# Designing a nanobody against a putative zinc ribbon protein

The target is a putative zinc ribbon domain-containing protein from Bacillota.

Target sequence, possibly a single domain: MKICQSCGMGIEQDEQKGTNVDATLSEEYCIFCFKDGAFTNDLTIDQYVEIGLDYSPEYQAAGTEEEKTRIKVQARTYLATLKRWK

Starting nanobody, numbered sequentially rather than by an antibody scheme: QVQLVESGGGLVQAGDSLRVSCAGSGFTFSDYRMGWFRQAPGKEREFVASINTLDFISYADSVRGRFTISRDNAESMMYLQMNSLKPEDTAVYYCAAGRYAGPYFVPGSTYDYWGQGTQVTVSS

The two are predicted to dock like this:
Amino acid sequence: MKICQSCGMGIEQDEQKGTNVDATLSEEYCIFCFKDGAFTNDLTIDQYVEIGLDYSPEYQAAGTEEEKTRIKVQARTYLATLKRWK
Amino acid sequence: QVQLVESGGGLVQAGDSLRVSCAGSGFTFSDYRMGWFRQAPGKEREFVASINTLDFISYADSVRGRFTISRDNAESMMYLQMNSLKPEDTAVYYCAAGRYAGPYFVPGSTYDYWGQGTQVTVSS
């Protein structure tokens, strides 16, 4: 399965793909992360994790700081495997 | 095309156990984050449990310790074992699948596919 190397979203369909500087579709990054050959933000991996957790139903439902931390560590560990963050 | 079908709902007494199942078809089960959500009458749909493509499991605080999510990728089945059921667990339970591989959400990256739901009713 083809996934965005910035956020992990599936990009099998053309509508999900970002754009290169020459306007061709990216095969590595999604439409939310990559436009005109550049990332749509200059966040660090830690900043990116913090923003993304605001949209995580798992994080919002966790109920304890221990579980929230466990989810955050896993999210950061996962992102670190992607090309953008290596 | 991607289809998700829940089964195993029913009427039980408080304190009982019940196992609901989700059968998936039209996709490679191991490539997807899988989740359970529930919706009680008059309430918004809420997160219950998920398992991502790396087998990282998350539970809503309200069910942790009582519910267990699992999946069988070879059979394309996901399960929710619900123990020590309470009347507040009464809801329609939905399985969901998302192409987002981690526990991490970005705008436009959601659970993409949903089943039609199975009713679980817990009487006191």
């Amino acid at each position: 399965m083809k996934i965005c190397q910035s956020c992990g979203m599936g990009i099998e369909q053309d509508e999900q793909k970002g754009t290169n500087v020459d306007a061709t579709l990216s095969e590595e990054y999604c439409i939310f992360c990559f436009k005109d050959g550049a990332f749509t933000n200059d966040l660090t991996i830690d900043q990116y994790v913090e923003i993304g957790l605001d949209y995580s139903p798992e994080y919002q439902a966790a109920g304890t700081e221990e579980e929230k931390t466990r989810i955050k560590v896993q999210a950061r560990t996962y992102l670190a495997t992607l090309k953008r963050w290596k | 095309q991607v289809q998700l079908v829940e089964s195993g709902g029913g009427l039980v007494q408080a304190g009982d156990s019940l196992r609901v199942s989700c059968a998936g078809s039209g996709f490679t089960f191991s490539d997807y984050r899988m989740g359970w959500f529930r919706q009680a009458p008059g309430k918004e749909r809420e997160f219950v449990a998920s398992i991502n493509t790396l087998d990282f499991i998350s539970y809503a605080d309200s069910v942790r310790g009582r519910f267990t999510i699992s999946r069988d990728n070879a059979e394309s089945m996901m399960y929710l074992q619900m123990n020590s059921l309470k009347p507040e667990d009464t809801a329609v339970y939905y399985c969901a699948a998302g192409r987002y591989a981690g526990p991490y959400f970005v705008p436009g990256s959601t659970y993409d596919y949903w089943g039609q739901g199975t009713q679980v009713t817990v009487s006191s």

All structures and binding outcomes here are computed predictions, and none has been measured.

## Round 1: Ser50Tyr

The binder's Ser50, in CDR2, rests against the target's Glu58 and hydrogen bonds to it. With tyrosine here, the modelled interaction gets much weaker, and the starting design remains the incumbent. No reliable binding arrangement emerges, probably because the ring cannot fit where a small hydroxyl meets the carboxylate.

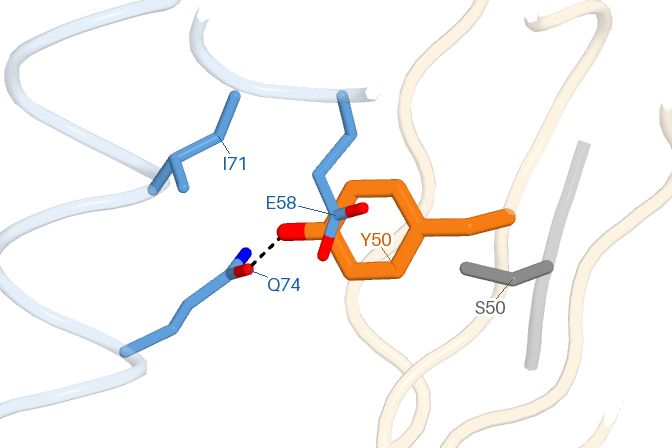
Ser50Tyr near the target's Glu58, Ile71 and Gln74, with the old side chain gray, the new one orange and target residues blue. Dashes in these pictures mark polar contacts in a single prediction; only those that persist from model to model count as bonds in the text.

## Round 2: Pro103Leu

Pro103, in CDR3, lies against the target's Gln74 and Ala75. The leucine variant scores above the incumbent and replaces it. Leu103 sits on the target's Gly52, while the binder's Val106 leaves target Cys7. Removing proline's backbone restraint may let this version of the loop settle differently, with leucine covering the surface that a glycine leaves exposed.

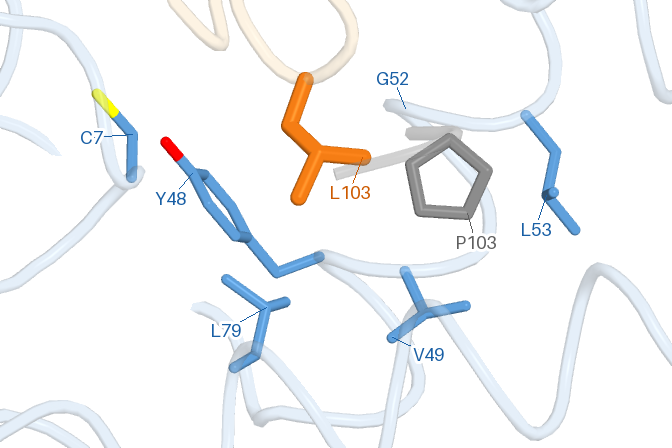
Pro103Leu with the target's Cys7, Tyr48, Gly52 and Leu79.

## Round 3: Asp55Gly, Ala101Pro and Leu103Pro

The binder's Asp55 (CDR2) and Ala101 (CDR3) have no lasting target contacts, while Leu103 touches target Gly52. The combination scores far below the incumbent and is dropped.

Gly55 stays off the target, Pro101 only grazes it, and Pro103 meets its Gln74, Ala75 and Tyr78. The binder also gains contacts elsewhere, including Leu54 against target Tyr78, so the contacts do not readily explain the decline.

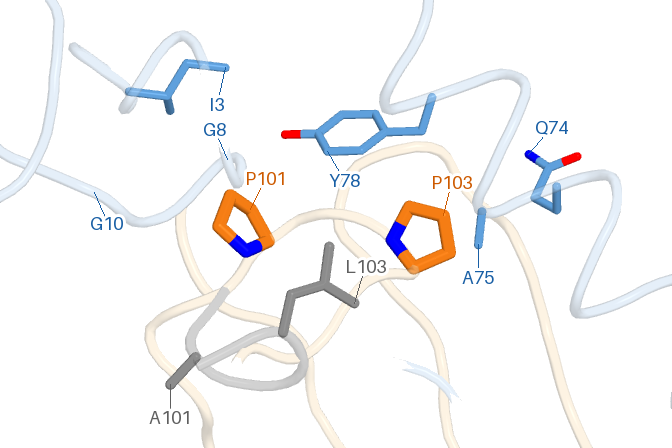
Leu103Pro and Ala101Pro with the target's Ile3, Gly8, Gln74, Ala75 and Tyr78.

## Round 4: Asp31Gly

In CDR1, Asp31 leans on the target's Met1. Glycine makes the modelled interaction weaker, so aspartate stays. Gly31 hardly reaches Met1, and the binder's Arg64 now lies near the target's Arg70. Lost packing and repulsion between the two positive charges could both contribute.

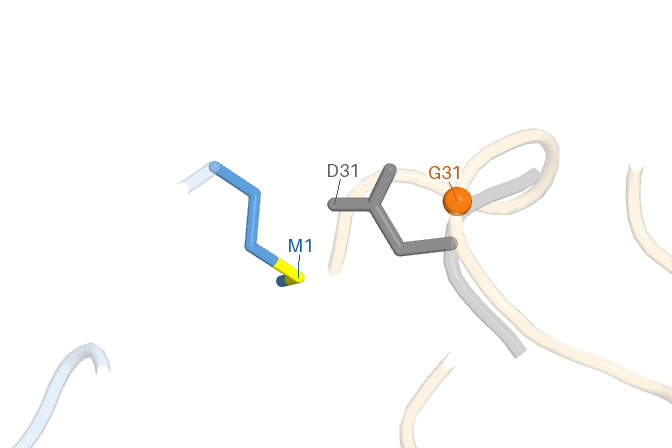
Asp31Gly beside the target's Met1.

## Round 5: Asp31Trp, Tyr100Ile and Tyr111Trp

Asp31 touches target Met1. In CDR3, Tyr100 contacts target Met9, and Tyr111 hydrogen bonds to target Glu58. This variant falls far below the incumbent, with no dependable model of the complex. Losing the hydroxyl that serves Glu58 is a plausible cause, but so is the bulk of two tryptophans or the missing ring at 100.

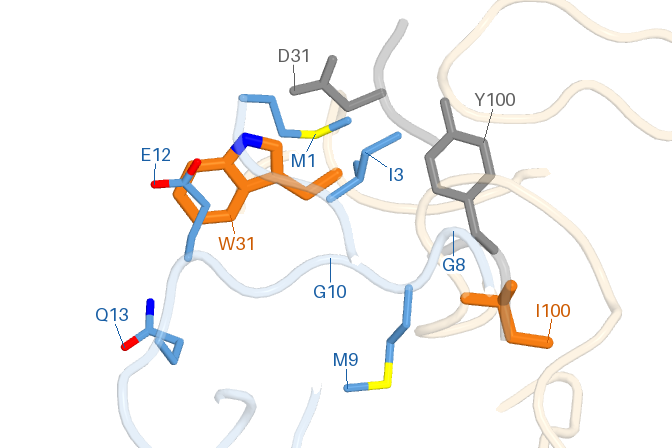
Tyr100Ile and Asp31Trp near the target's Met1, Gly8, Met9 and Gly10.

## Round 6: Phe105Ile

CDR3's Phe105 nestles against the target's Tyr48 and Ile51, and its backbone hydrogen bonds to target Tyr55. Isoleucine scores about level with the incumbent and is not adopted. Ile105 only brushes the target's Gly52 and Tyr55, suggesting that the ring's contacts matter little in this loop arrangement.

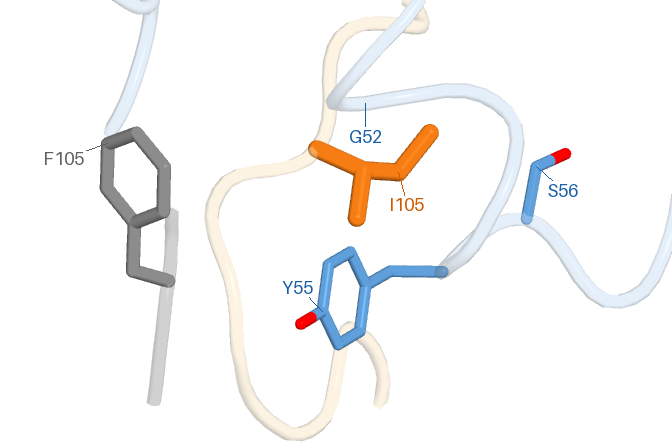
Phe105Ile with the target's Gly52, Tyr55 and Ser56.

## Round 7: Phe56Arg, Gly102Asp and Tyr104Ser

Phe56, in CDR2, covers the target's Arg70, Ile71 and Gln74. In CDR3, Gly102 has no stable contact, and Tyr104 skims the target's Phe32 and Tyr55. The modelled interaction becomes far weaker, and the incumbent stands.

The variant cannot be placed on the target with confidence. Trading an aromatic ring for a positive charge beside target Arg70 looks unfavorable, though either CDR3 substitution could share the blame.

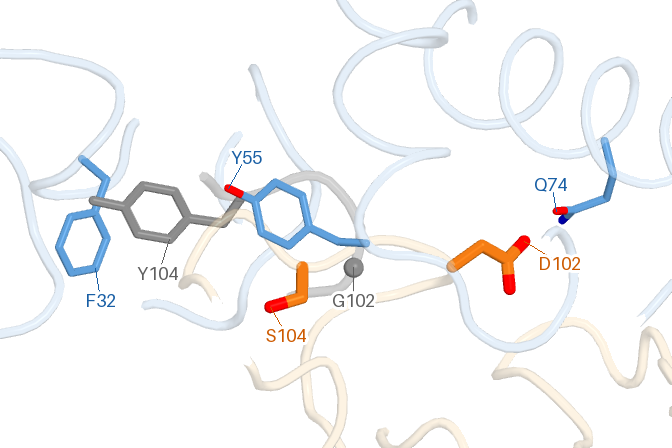
Tyr104Ser and Gly102Asp near the target's Phe32, Tyr55 and Gln74.

## Round 8: Phe56Met, Arg99Tyr and Tyr104Phe

Besides Phe56 on its helical patch and the lightly engaged Tyr104, this round changes CDR3's Arg99, which shares a backbone hydrogen bond with target Gly10. The result scores far below the incumbent and is set aside.

Met56 keeps only target Gln74, Tyr99 touches target Met1 without the Gly10 bond, and Phe104 lies on the target's Tyr48, Gly52 and Leu79. The new packing apparently cannot offset the losses at 56 and 99.

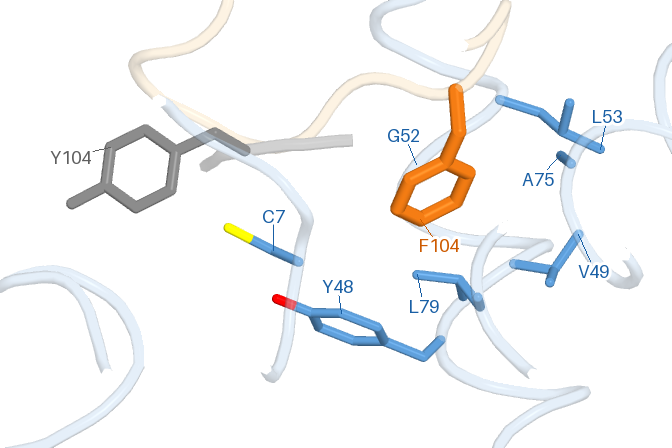
Tyr104Phe among the target's Tyr48, Gly52 and Leu79.

## Round 9: Val106Ile

Val106, in CDR3, makes only glancing contact with target Tyr55. Isoleucine leaves the modelled interaction essentially unchanged, and valine is kept. Ile106 reaches the target's Phe32, but this small hydrophobic addition seems to earn little.

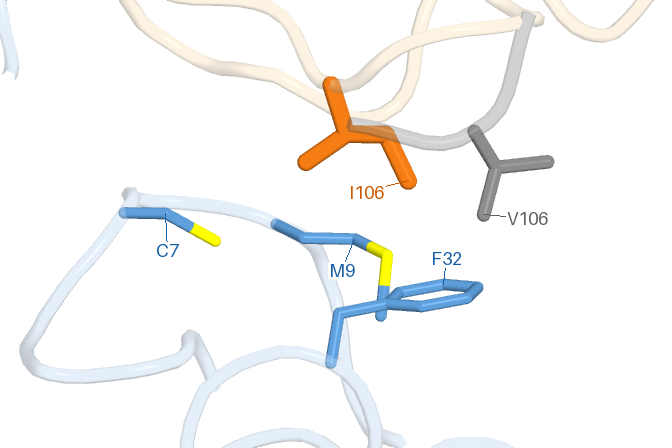
Val106Ile near the target's Cys7, Met9 and Phe32.

## Round 10: Tyr32Arg, Ala101Pro and Leu103Pro

Neither the binder's Tyr32 (CDR1) nor Ala101 holds a steady target contact, and Leu103 rests on target Gly52. Together the substitutions make the modelled interaction stronger, giving a new incumbent.

The binder shifts. Pro101 lies against the target's Met1 and Gly10, forming a backbone hydrogen bond with the latter. Pro103 and Leu54 meet target Tyr78, Tyr100 reaches target Phe32, and Tyr104 touches target Gly8. Arg32 has no steady contact.

Prolines restrict the backbone and may hold CDR3 in a useful shape. Yet the same pair fared badly in round 3, so Tyr32Arg, the retention of Asp55, or both appear to matter.

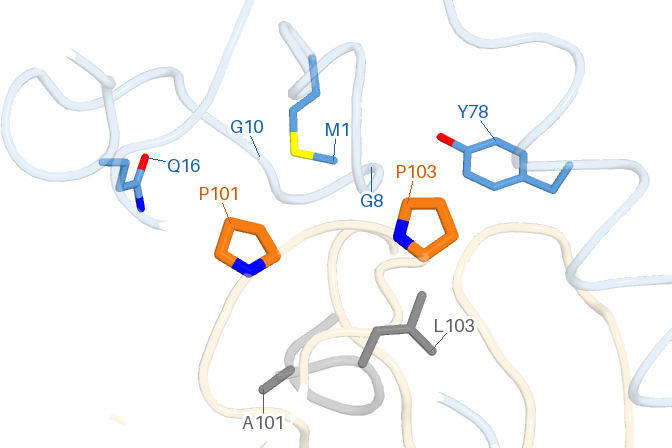
Leu103Pro and Ala101Pro with the target's Met1, Gly8, Gly10 and Tyr78.

## Round 11: Ser50Lys

The binder's Ser50 still hydrogen bonds to target Glu58. Lysine scores far below the incumbent, so serine stays. No credible complex is predicted, even though lysine's charge complements glutamate. Taken with the tyrosine result, this suggests that the site lacks room for a large side chain.

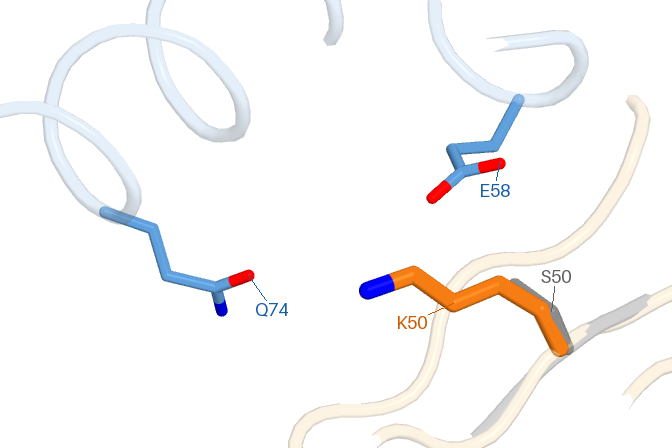
Ser50Lys near the target's Glu58 and Gln74.

## Round 12: Leu54Ser

Leu54, in CDR2, presses on target Tyr78. The modelled interaction weakens with serine, and leucine is retained. Ser54 loses that contact, and the binder's Tyr104 slips off target Gly8. A short polar side chain probably cannot cover the aromatic ring as leucine does.

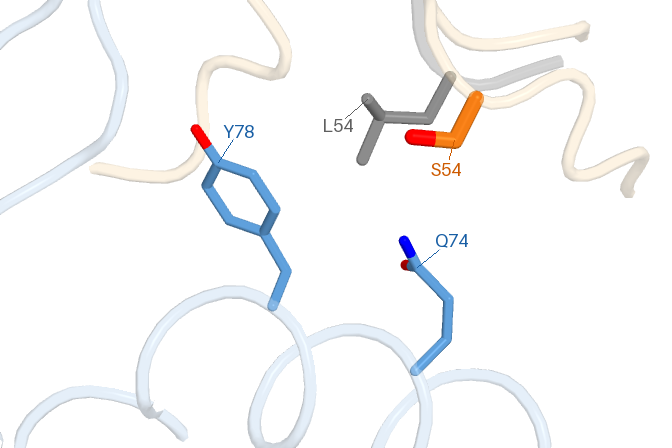
Leu54Ser with the target's Gln74 and Tyr78.

## Round 13: Asp55Gly, Tyr104Phe and Gly108Pro

The binder's Asp55 has no steady contact, Tyr104 lies along the target's Cys7, Gly8 and Met9, and Gly108 in CDR3 grazes target Tyr55. This set scores below the incumbent and is not kept.

Pro108 reaches target Phe32, but Phe104 loses Cys7. The framework's Asp61 and Arg64 also lose hydrogen bonds to the target backbone at Ala61 and Ala62. Both variants carrying Asp55Gly have declined, hinting that the aspartate supports CDR2's shape.

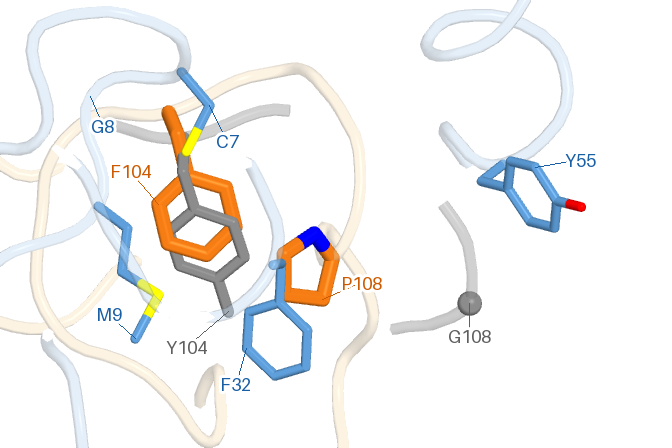
Tyr104Phe and Gly108Pro with the target's Cys7, Gly8, Met9, Phe32 and Tyr55.

## Round 14: Gly108Pro

Here the binder's Gly108, in light contact with target Tyr55, changes alone. The variant scores on a par with the incumbent, which stays. Pro108 again touches target Phe32, so the proline seems tolerated and is unlikely to explain round 13 by itself.

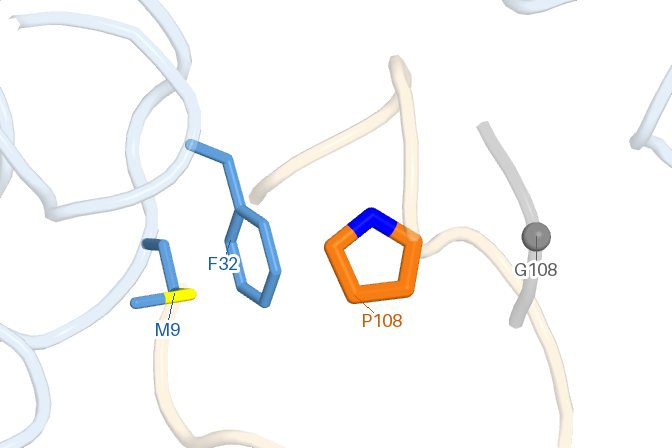
Gly108Pro near the target's Met9 and Phe32.

## Round 15: Met34Thr

Met34, in CDR1, has no persistent contact with the target. The modelled interaction holds steady with threonine, and the substitution is not carried forward. Thr34 makes no contact either, consistent with a position facing away from the interface.

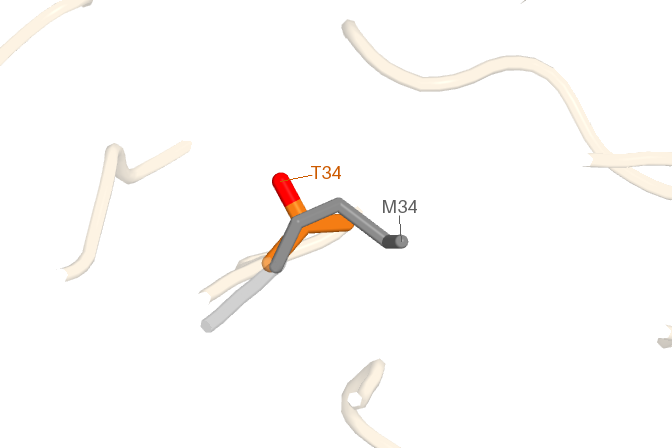
Met34Thr, with no target residue close enough to draw.

## Round 16: Phe56Gln, Pro107Ile and Gly108Phe

Phe56 spans the target's Arg70, Ile71 and Gln74. CDR3's Pro107 sits on the target's Ile51 and Tyr55, and Gly108 brushes that same tyrosine. The modelled interaction gets much weaker, leaving the incumbent in place.

Gln56 scarcely reaches Gln74, Ile107 keeps only Tyr55, and Phe108 finds target Phe32. The binder's Arg64 loses its bond to target Ala62, and Tyr104 leaves target Cys7. Thinner packing across both loops is a likely cause.

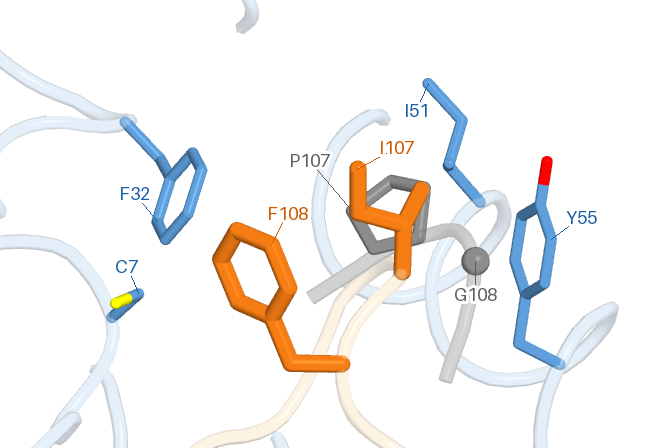
Pro107Ile and Gly108Phe with the target's Cys7, Phe32, Ile51 and Tyr55.

## Round 17: Tyr59Leu, Pro101Phe and Tyr104Phe

CDR2's Tyr59 lightly touches the target's Ala61 and Glu67. Pro101 contacts target Met1 and bonds to the Gly10 backbone, while Tyr104 lines target Cys7 through Met9. The trio scores well below the incumbent and is discarded.

Leu59 loses contact, and Phe101 keeps its packing but not the hydrogen bond. Phe104 moves to the target's Gln74, Ala75 and Tyr78, the binder's Phe105 shifts to target Tyr55 and Pro57, and Arg64 loses its bond to target Ala62. Removing the proline may have let CDR3 rearrange unfavorably.

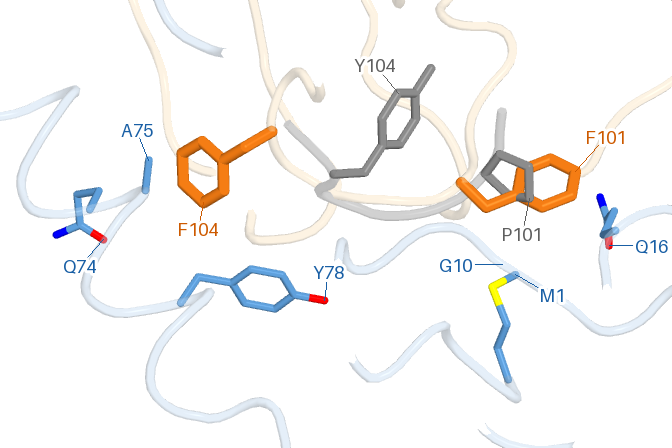
Tyr104Phe and Pro101Phe with the target's Met1, Gly10, Gln74, Ala75 and Tyr78.

## Round 18: Gly98Asp, Tyr104Phe and Gly108Pro

In CDR3, Gly98 has no steady contact, Tyr104 rests on target Cys7 through Met9, and Gly108 skims target Tyr55. This variant scores above the incumbent and takes its place.

Phe104 preserves the tyrosine's contacts, Pro108 meets target Phe32, and the binder's Arg33 regains a salt bridge with target Glu58 that the starting design had. Asp98 has no steady contact but may help organize the loops. Round 13 differed only in carrying Asp55Gly instead of Gly98Asp, so these two positions seem to act indirectly, though neither was changed alone.

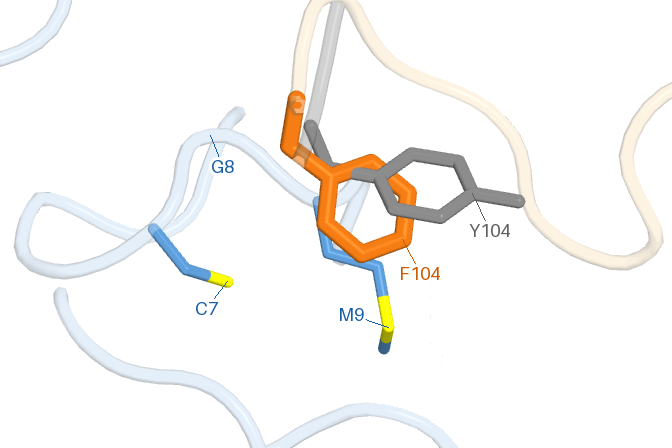
Tyr104Phe against the target's Cys7, Gly8 and Met9.

## The best design

The round 18 design is the best overall, scoring far above the start with a confidently predicted interface. It carries Tyr32Arg, Gly98Asp, Ala101Pro, Tyr104Phe and Gly108Pro, with position 103 back at its original proline.

Final sequence: QVQLVESGGGLVQAGDSLRVSCAGSGFTFSDRRMGWFRQAPGKEREFVASINTLDFISYADSVRGRFTISRDNAESMMYLQMNSLKPEDTAVYYCAADRYPGPFFVPPSTYDYWGQGTQVTVSS

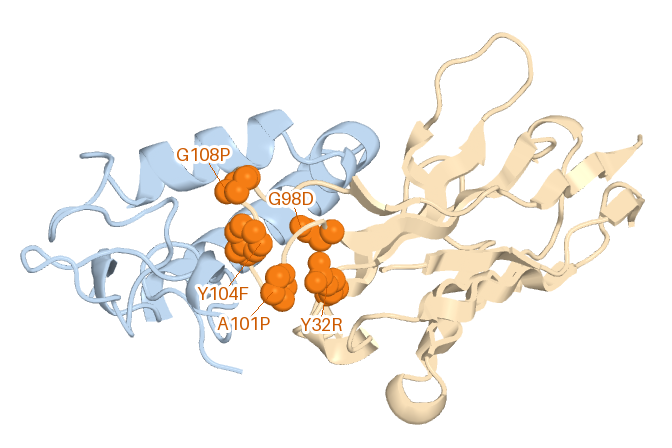
The final complex, with the target pale blue, the binder pale orange and side chains that differ from the start as orange spheres.

## What this target wants

The predictions favor a compact polar setting for the target's Glu58: a small hydroxyl at binder position 50, joined by Tyr111's hydrogen bond and Arg33's salt bridge. Nearby, the binder's Phe37 and Phe47 cover target Pro57, while its Asp61 and Arg64 bond to the target backbone and Arg64 pairs with target Glu67.

Elsewhere they favor hydrophobic packing. The binder's Leu54 covers target Tyr78, and Phe56 spans the target's Arg70, Ile71 and Gln74. In CDR3, Pro101 bonds to target Gly10, aromatic rings at 100 and 104 line the target's Cys7 to Met9 stretch, and Pro103, Phe105, Val106 and Pro107 lie against the target's helices.

The predictions argue against large side chains at binder position 50, serine at 54 and glycine at 31. Replacing Phe56 or putting glycine at 55 also looks risky, though both were tried only in combinations. Extra contact with target Phe32 brings no clear predicted gain alone, and CDR3 substitutions are best judged together, since their value appears to depend on the surrounding loops.